# An antibody Fv against a Sphingomonas DUF6894 protein

This site posed a problem of mixed chemistry. The target, a DUF6894 domain-containing protein from Sphingomonas, presented aliphatic side chains on helices and strands, right beside arginines and exposed backbone. A binder had to cover the greasy surface without leaving those polar groups short of partners. All structures and binding outcomes here were predicted by computer, not measured.

Target sequence: MPAYSFHLCTLDTSRPIKNDHHEFPDVGAALAEAARIGRGMIRQRVRRKPCELRARLDVRDEGDAPVARILLAELARQMS

Starting Fv: VH: EVQLLESGGGLEQPGGSLRLSCVVSGFTFSSHNMNWVRQAPGKGLEWVAIIFKGTGATYHADSVKGRFTISRDDSKNTLFLQMNNLRAEDTAVYYCTTLVNLELGDLLEFWGQGTLVTVSS VL: DIVMTQSPLSLPVSPGEPASISCRSTQSLAKIIPLTPDWYLQKPGQSPQLLIYLISNRASGVPDRFSGSGSGTYFTLKISRVEAEDFGVYYCVQNNVKPYTFGQGTKLEIK

Predicted structure:
């Protein structure tokens, strides 16, 4: 199965959510997990500074190429 | 002042090869992801490939994967597209562009003027 | 791949009239994550130029007669009063999932 990693990126920083890649059947499954992680971050940070909600969650393939991104502010807008 | 100048286009036969170059000035080239976007005559825009800053990771559209290779030389502020096994459907103006870059605090988006590639028998 | 479908493909207007262009995704991946498309204008003989990024943010120097809106899979670019410099072809693009994909374009032309 293909492997993907997740990175939280802000204007100045990029950090892995975990240090290893995780296997998924396809990019759609990886995106669903990324969205789940993103929604969890939003729920935990509902009263935090707005700049943290402007962060993005990147999905990277085995070669560390970003294949998708989720803007957390827009995900939060969908949740309300 | 920002300048992206494409070159290397021309007329080629199917199965032939061309190498496009894009020389960049006016911003720190090595700090930006770079893209090729093409436009067939009278048609819309089609994304072709990206090369990332830093790692130099690349991603290509399925229509060109295995035939085209994006690369960069940061010491010369130059982006390349090696085009092999050309097909008639590759006929297009090829643009060098940053697209929208949101990884820094400022919006940075620039396009070159394009270089024409014509593939015909 | 995420397909972006624009409507209309041709939009004749007179200067001073409003214009509205839509961009819609038809792919299942767009239902998993929110799309945040950008909008470009390509004037005749020129390279594309950015108008709107991340759904609704105007790029530097873009007049406030341009506005973007939308969410999910349906997005709209509006021009409140079309001016002479606004004619050309408008493109939406999604840049959330590779490959990046453009709409087919909407030609805004003099009625």
């Amino acid at each position: 199965m293909p492997a993907y990693s997740f990175h939280l990126c802000t204007l100045d920083t990029s950090r892995p959510i975990k240090n290893d890649h995780h296997e998924f059947p396809d990019v759609g499954a990886a995106l669903a997990e990324a969205a789940r992680i993103g929604r969890g971050m939003i729920r935990q940070r509902v009263r935090r500074k707005p700049c943290e909600l402007r962060a993005r969650l990147d999905v990277r393939d085995e070669g560390d190429a970003p294949v998708a991104r989720i803007l957390l502010a827009e995900l939060a807008r969908q949740m309300s | 002042e920002v300048q992206l100048l494409e070159s290397g286009g021309g007329l080629e036969q199917p199965g032939g090869s061309l190498r496009l170059s894009c020389v960049v000035s006016g911003f720190t080239f090595s700090s930006h992801n770079m893209n090729w976007v093409r436009q067939a005559p009278g048609k819309g825009l089609e994304w072709v490939a990206i090369i990332f800053k830093g790692t130099g990771a690349t991603y290509h559209a399925d229509s060109v994967k295995g035939r085209f290779t994006i690369s960069r030389d940061d010491s010369k502020n130059t982006l390349f597209l090696q085009m092999n096994n050309l097909r008639a459907e590759d006929t297009a103006v090829y643009y060098c562009t940053t697209l929208v870059n949101l990884e820094l605090g400022d919006l940075l988006e620039f396009w070159g003027q394009g270089t024409l590639v014509t593939v015909s028998s | 791949d995420i397909v972006m479908t624009q409507s209309p493909l041709s939009l004749p207007v007179s200067p001073g009239e409003p214009a509205s262009i839509s961009c819609r995704s038809t792919q299942s991946l767009a239902k998993i994550i929110p799309l945040t498309p950008d909008w470009y204008l390509q004037k005749p003989g020129q390279s594309p130029q950015l108008l709107i990024y991340l759904i609704s943010n105007r790029a530097s120097g873009v007049p406030d007669r341009f506005s973007g809106s939308g969410s999910g899979t349906y997005f709209t670019l509006k021009i409140s009063r079309v001016e002479a410099e606004d004619f050309g072809v408008y493109y939406c693009v999604q840049n959330n999932v590779k490959p990046y994909t453009f709409g087919q374009g909407t030609k805004l032309e003099i009625k």

Binder residues carry H: or L: for the heavy or light chain, and target residues have no prefix. Numbering is sequential along each chain, not by an antibody scheme. Each trial was built on, and compared with, the best design so far, called the reference.

## The heavy-chain loops and CDR-L3

Trial 1 was H:F52Y + H:L104F. H:F52 lay against P66, while H:L104 only grazed L11. Were the binder to take on this pair, the predicted result would be better binding, and it became the reference. The tyrosine stayed on P66 and the phenylalanine still only grazed L11, so the contacts did not explain the gain.

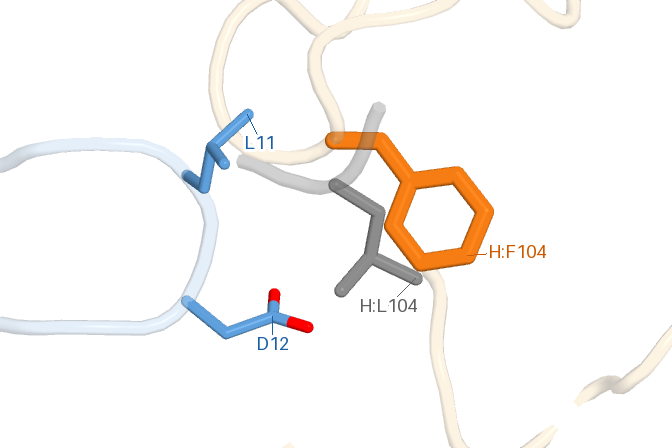
H:L104F beside L11 and D12, with the old side chain gray, the new one orange and target residues blue. Each close-up shows one of several predicted models, with close polar atoms joined by dashes; the description keeps to bonds found in a majority of the models.

Trial 2, H:L107E + L:V97I, changed a leucine with no lasting target contact and a valine that brushed V67 and A68. The pair was predicted to benefit binding and was carried forward. H:E107 made no lasting contact either, but L:I97 reached the helix residue L31. Elsewhere, H:L102 left L71, while R69 gained packing and a hydrogen bond from H:N101 and a salt bridge from H:E103. The extra carbon may have filled a hydrophobic gap, or the glutamate may have helped settle CDR-H3 around R69.

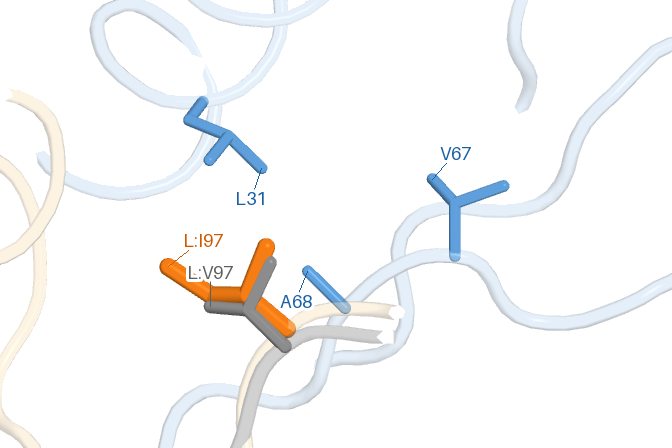
L:V97I with L31, V67 and A68.

## The helical face and neighboring strand

In trial 3, H:Y59I + L:I32L, the tyrosine had rested on V67 and the isoleucine had spanned G28, L31 and A32. Predicted affinity fell sharply, and the reference stood. H:I59 touched A65 and V67, but L:L32 kept only G28, and the H:F104 backbone bond to R54 and the L:L54 contact with L71 disappeared. Leucine's different branching may have suited the helix poorly.

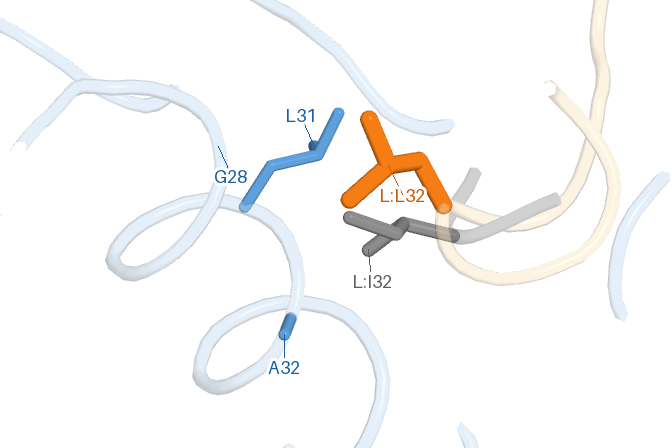
L:I32L with G28, L31 and A32.

Trial 4 was L:L54D + L:N95P. The leucine covered L71, and the asparagine hydrogen-bonded to R69 through both backbone and side chain. Adopting these would bring a large predicted loss of binding, so neither was kept. No reliable pose emerged. Plausibly, a carboxylate was unwelcome against L71, or proline disrupted the bonding to R69.

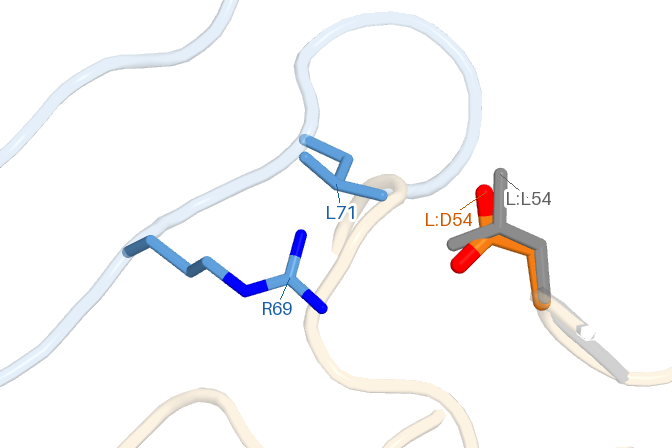
L:L54D laid onto the reference pose, with R69 and L71.

Trial 5, H:Y59L + L:L35N, replaced the ring on V67 and a leucine that skimmed E74. The pair was computed to be highly detrimental and was dropped. The Fv could not be placed with confidence. Both aliphatic replacements of H:Y59 had now fared badly, hinting that the ring mattered, although neither was tested alone.

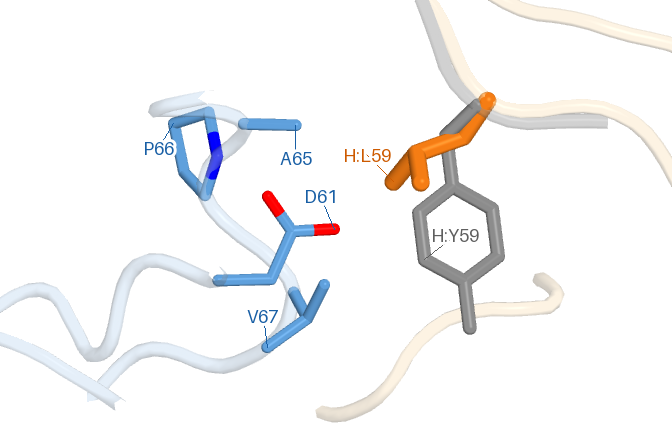
H:Y59L with D61, A65, P66 and V67.

Trial 6 combined H:T58L + L:P34R. The threonine had only a glancing contact with A65, whereas the proline nestled among I70, E74 and L75. Expected affinity was much weaker, and the pair was discarded. The pose was uncertain, but a long, charged arginine probably fitted poorly where a compact ring had sat.

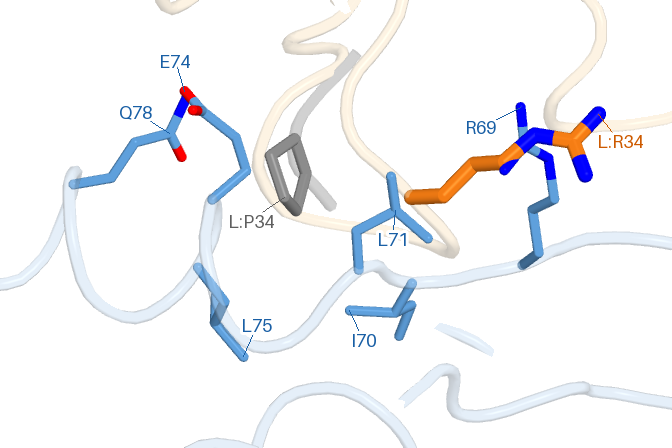
L:P34R laid onto the reference pose, near I70, E74 and L75.

Trial 7, L:P34S + L:N95D, changed that same proline and the asparagine bonded to R69. The modelled result was a large loss of binding, leaving the reference unchanged. The serine merely brushed Q78. The aspartate kept the backbone bond and formed a salt bridge with R69, but H:N101 and H:E103 let go of that arginine. The new charge may have displaced existing partners while the serine gave up helix packing.

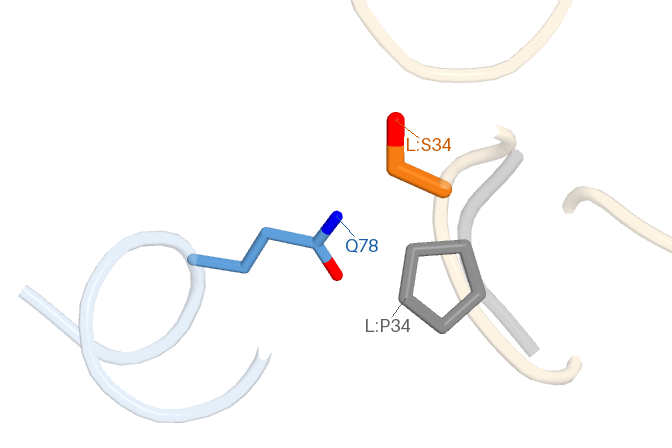
L:P34S near Q78, with the old binder laid onto the new pose.

## Around R69 and the CDR-H3 patch

In trial 8, H:N101D + L:I97L, the asparagine had packed against and hydrogen-bonded to R69, and the isoleucine had touched L31. The pair was predicted to be detrimental and was set aside. H:D101 made a salt bridge with R69, while L:L97 lay on A68 instead of L31, and framework L:G70 lost its backbone bond to R77. An added ion pair apparently did not make up for what was lost.

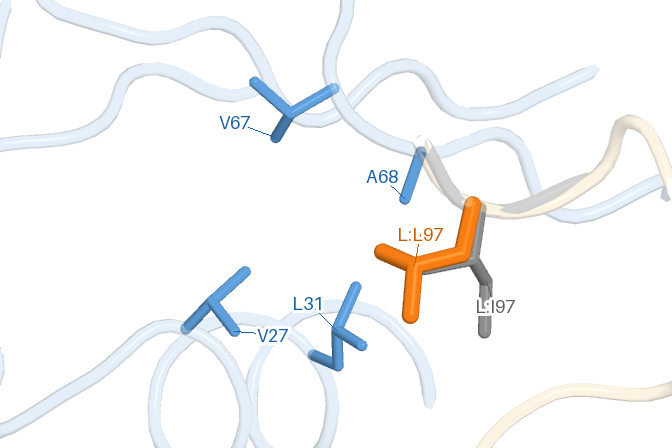
L:I97L with V27, L31, V67 and A68.

Trial 9, H:Y52F + H:F104L, restored two starting residues. In the current reference, H:Y52 lay on P66, and H:F104 now spread across T10, L11, R54, A55 and R56, with a backbone hydrogen bond to R54. Predicted affinity dropped steeply, so the reference stayed. H:F52 still met P66, but the leucine held only T10 and L11, and H:N101 left R69. A broad ring probably bridged the two target segments better than leucine could.

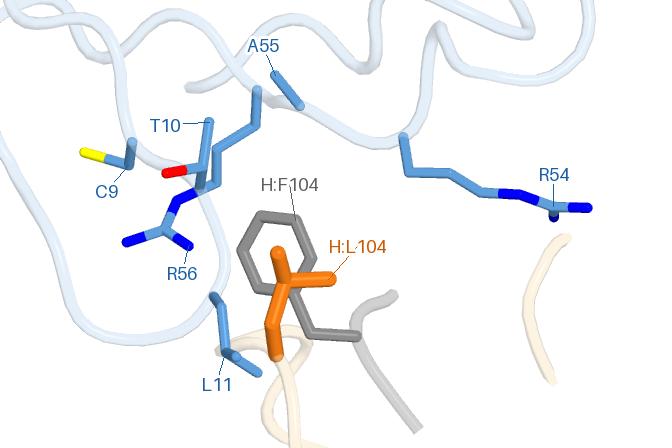
H:F104L with C9, T10, L11, R54, A55 and R56.

Trial 10, H:F104D + L:N96W, replaced that ring and an asparagine paired backbone to backbone with R69. Were the binder to take these on, it would be expected to bind far less well, and they were not retained. No dependable pose was found. Aspartate presumably could not supply the ring's packing, and tryptophan may have crowded the backbone pairing.

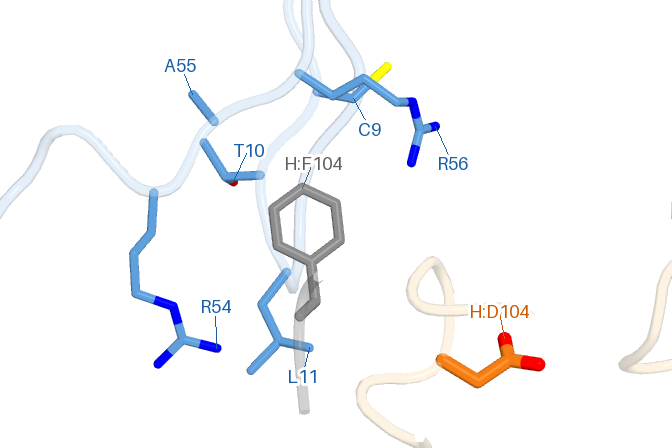
H:F104D laid onto the reference pose, near T10, L11, R54, A55 and R56.

## CDR-H2 and the other contact loops

Trial 11 was H:T58S + L:I32M, at the light contact with A65 and the helix contact with G28, L31 and A32. It was predicted to be very harmful to binding and was dropped. With no trustworthy pose, the cause was unclear, though methionine, like leucine earlier, lacked isoleucine's stiff β-branched shape.

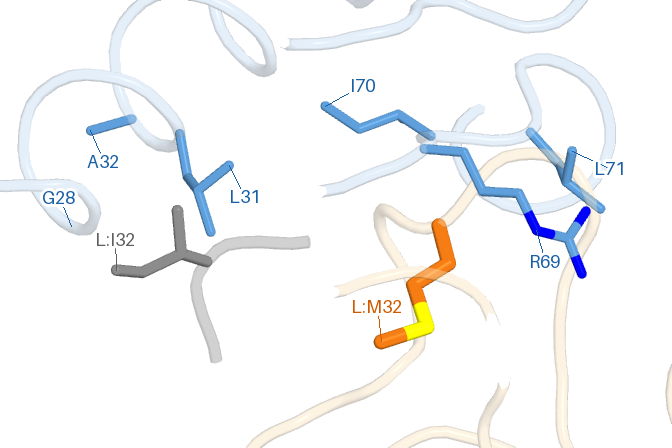
L:I32M laid onto the reference pose, near G28, L31, A32 and I70.

Trial 12, H:Y52F + L:I97V, trimmed a hydroxyl from the ring on P66 and a carbon from the side chain on L31. Computed affinity weakened greatly, and the reference held. The P66 contact survived, but valine settled on A68, H:N101 left R69, and L:G70 lost its bond to R77. Of the residues tried at L:97, only isoleucine packed against L31, which may have been its advantage.

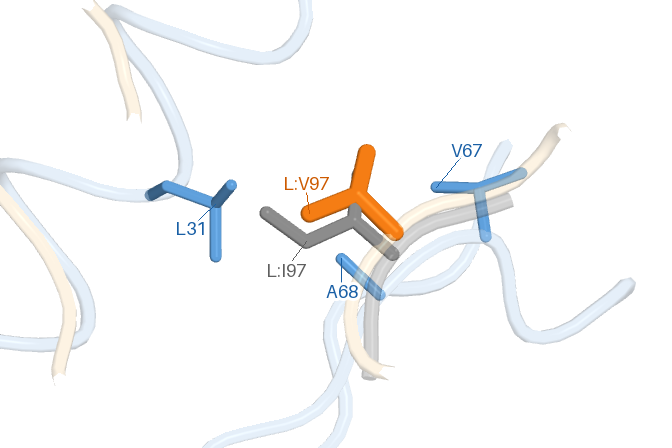
L:I97V with L31, V67 and A68.

Trial 13, H:Y52F + L:L35F, altered the tyrosine on P66 and the leucine at the edge of E74. The predicted result was a severe loss of binding, and neither substitution was kept. The pose was too uncertain to show why. Every return to H:F52 had fared badly, suggesting a role for the hydroxyl, but always alongside another substitution.

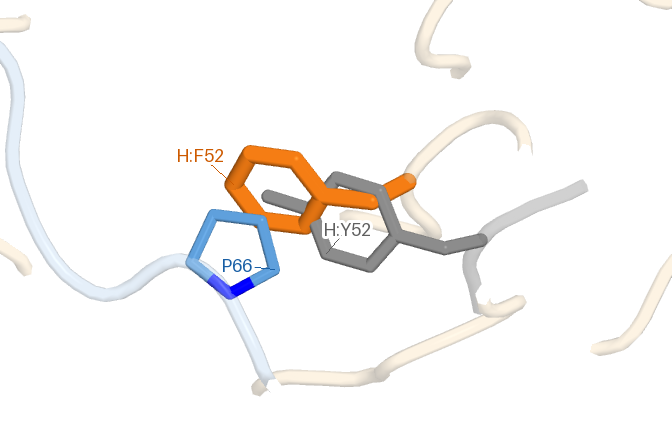
H:Y52F beside P66.

In trial 14, H:K53P + H:F104L, the lysine had no persistent target contact, while the phenylalanine covered the patch around L11 and R54. The pair was expected to be strongly detrimental and was discarded. Proline also stayed off the target, and leucine held only L11. H:N101 lost R69, and H:E103 traded packing on L71 for R56. Reduced coverage was a likely cause, though proline may also have distorted CDR-H2.

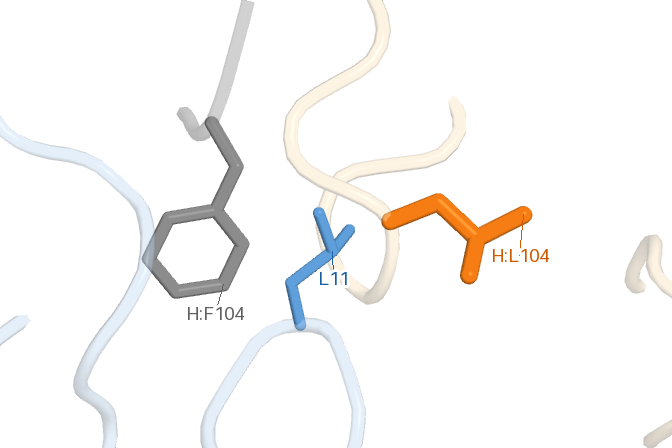
H:F104L near L11, with the old binder laid onto the new pose.

Trial 15, H:Y52S + L:I55F, exchanged the ring on P66 and an isoleucine that skirted E74 and R77. Modelled affinity was far lower, so the reference remained. The complex had no well-defined pose. Serine was perhaps too small to cover P66, or phenylalanine too bulky beside the helix.

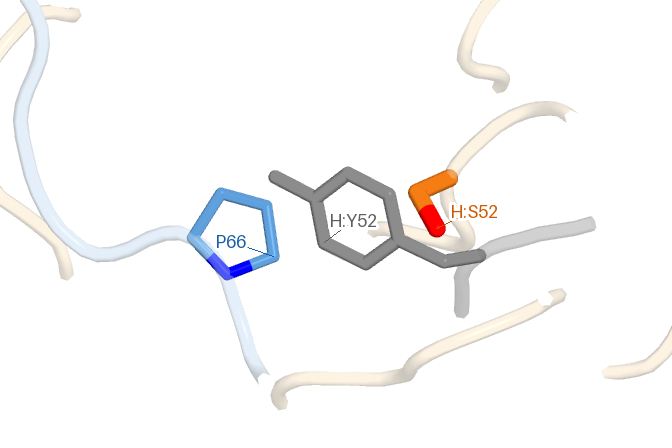
H:Y52S beside P66.

## The strand edge at V67

Trial 16 was H:F104L + L:K98L. The phenylalanine bridged the L11 and R54 segments, while the lysine lay on V67, paired with its backbone and hydrogen-bonded to the backbone of P66. Taking on both would mean a predicted loss of binding, and they were set aside. L:L98 preserved the V67 interactions but not the P66 bond, and H:L104 reached only T10 and A55. H:E103 also lost its bridge to R69, and L:I33 left L31. Either substitution could have been responsible.

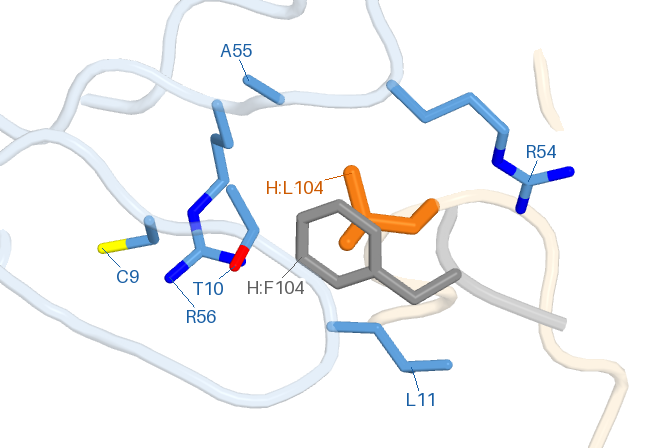
H:F104L with C9, T10, L11, R54, A55 and R56.

Trial 17, L:I33L + L:K98V, changed an isoleucine touching L31 and I70 and the lysine at P66 and V67. It was predicted to be detrimental and was not adopted. Leucine kept only L31, and valine kept only the V67 interactions. New contacts appeared, including a bond from H:Y52 to the P66 backbone, but CDR-H3 lost polar links to R69 and R54. Those losses apparently outweighed the gains.

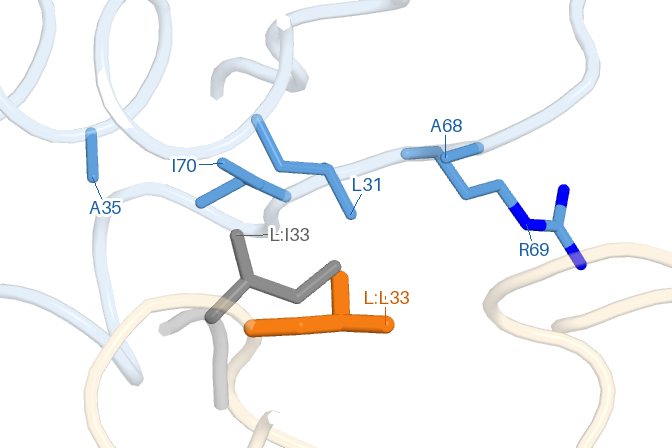
L:I33L with L31, A35, A68, R69 and I70.

## The whole interface

The best design came from trial 2 and carried H:F52Y + H:L104F + H:L107E + L:V97I. It was predicted to bind far better than the starting Fv, with a confidently modelled interface.

Final Fv: VH: EVQLLESGGGLEQPGGSLRLSCVVSGFTFSSHNMNWVRQAPGKGLEWVAIIYKGTGATYHADSVKGRFTISRDDSKNTLFLQMNNLRAEDTAVYYCTTLVNLEFGDELEFWGQGTLVTVSS VL: DIVMTQSPLSLPVSPGEPASISCRSTQSLAKIIPLTPDWYLQKPGQSPQLLIYLISNRASGVPDRFSGSGSGTYFTLKISRVEAEDFGVYYCVQNNIKPYTFGQGTKLEIK

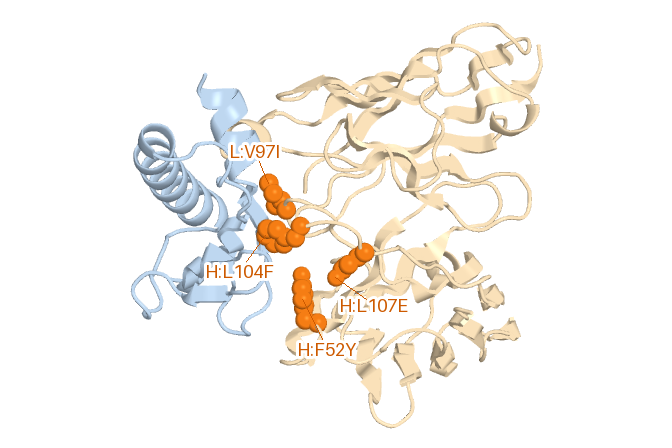
The final complex, with the target pale blue, the binder pale orange and side chains that differ from the start as orange spheres.

Because substitutions came in pairs, preferences at single positions remained inferences. The predictions favored a polar center, with H:N101 and L:N95 hydrogen-bonding to R69, H:E103 bridging R56 and R69, and the backbones of L:N96 and L:K98 pairing with the target strand. Lysine at L:98 added a bond to P66.

Around that center, they favored aromatic rings on the heavy chain: H:Y52 on P66, H:Y59 on V67 and H:F104 across the L11 and R54 segments. On the light chain, they favored isoleucines at L:32, L:33 and L:97 around L31, a compact proline at L:34, and leucine at L:54 against L71. They argued against shrinking the rings, swapping those isoleucines even for close relatives, or turning the asparagines beside R69 into aspartates for the sake of another salt bridge.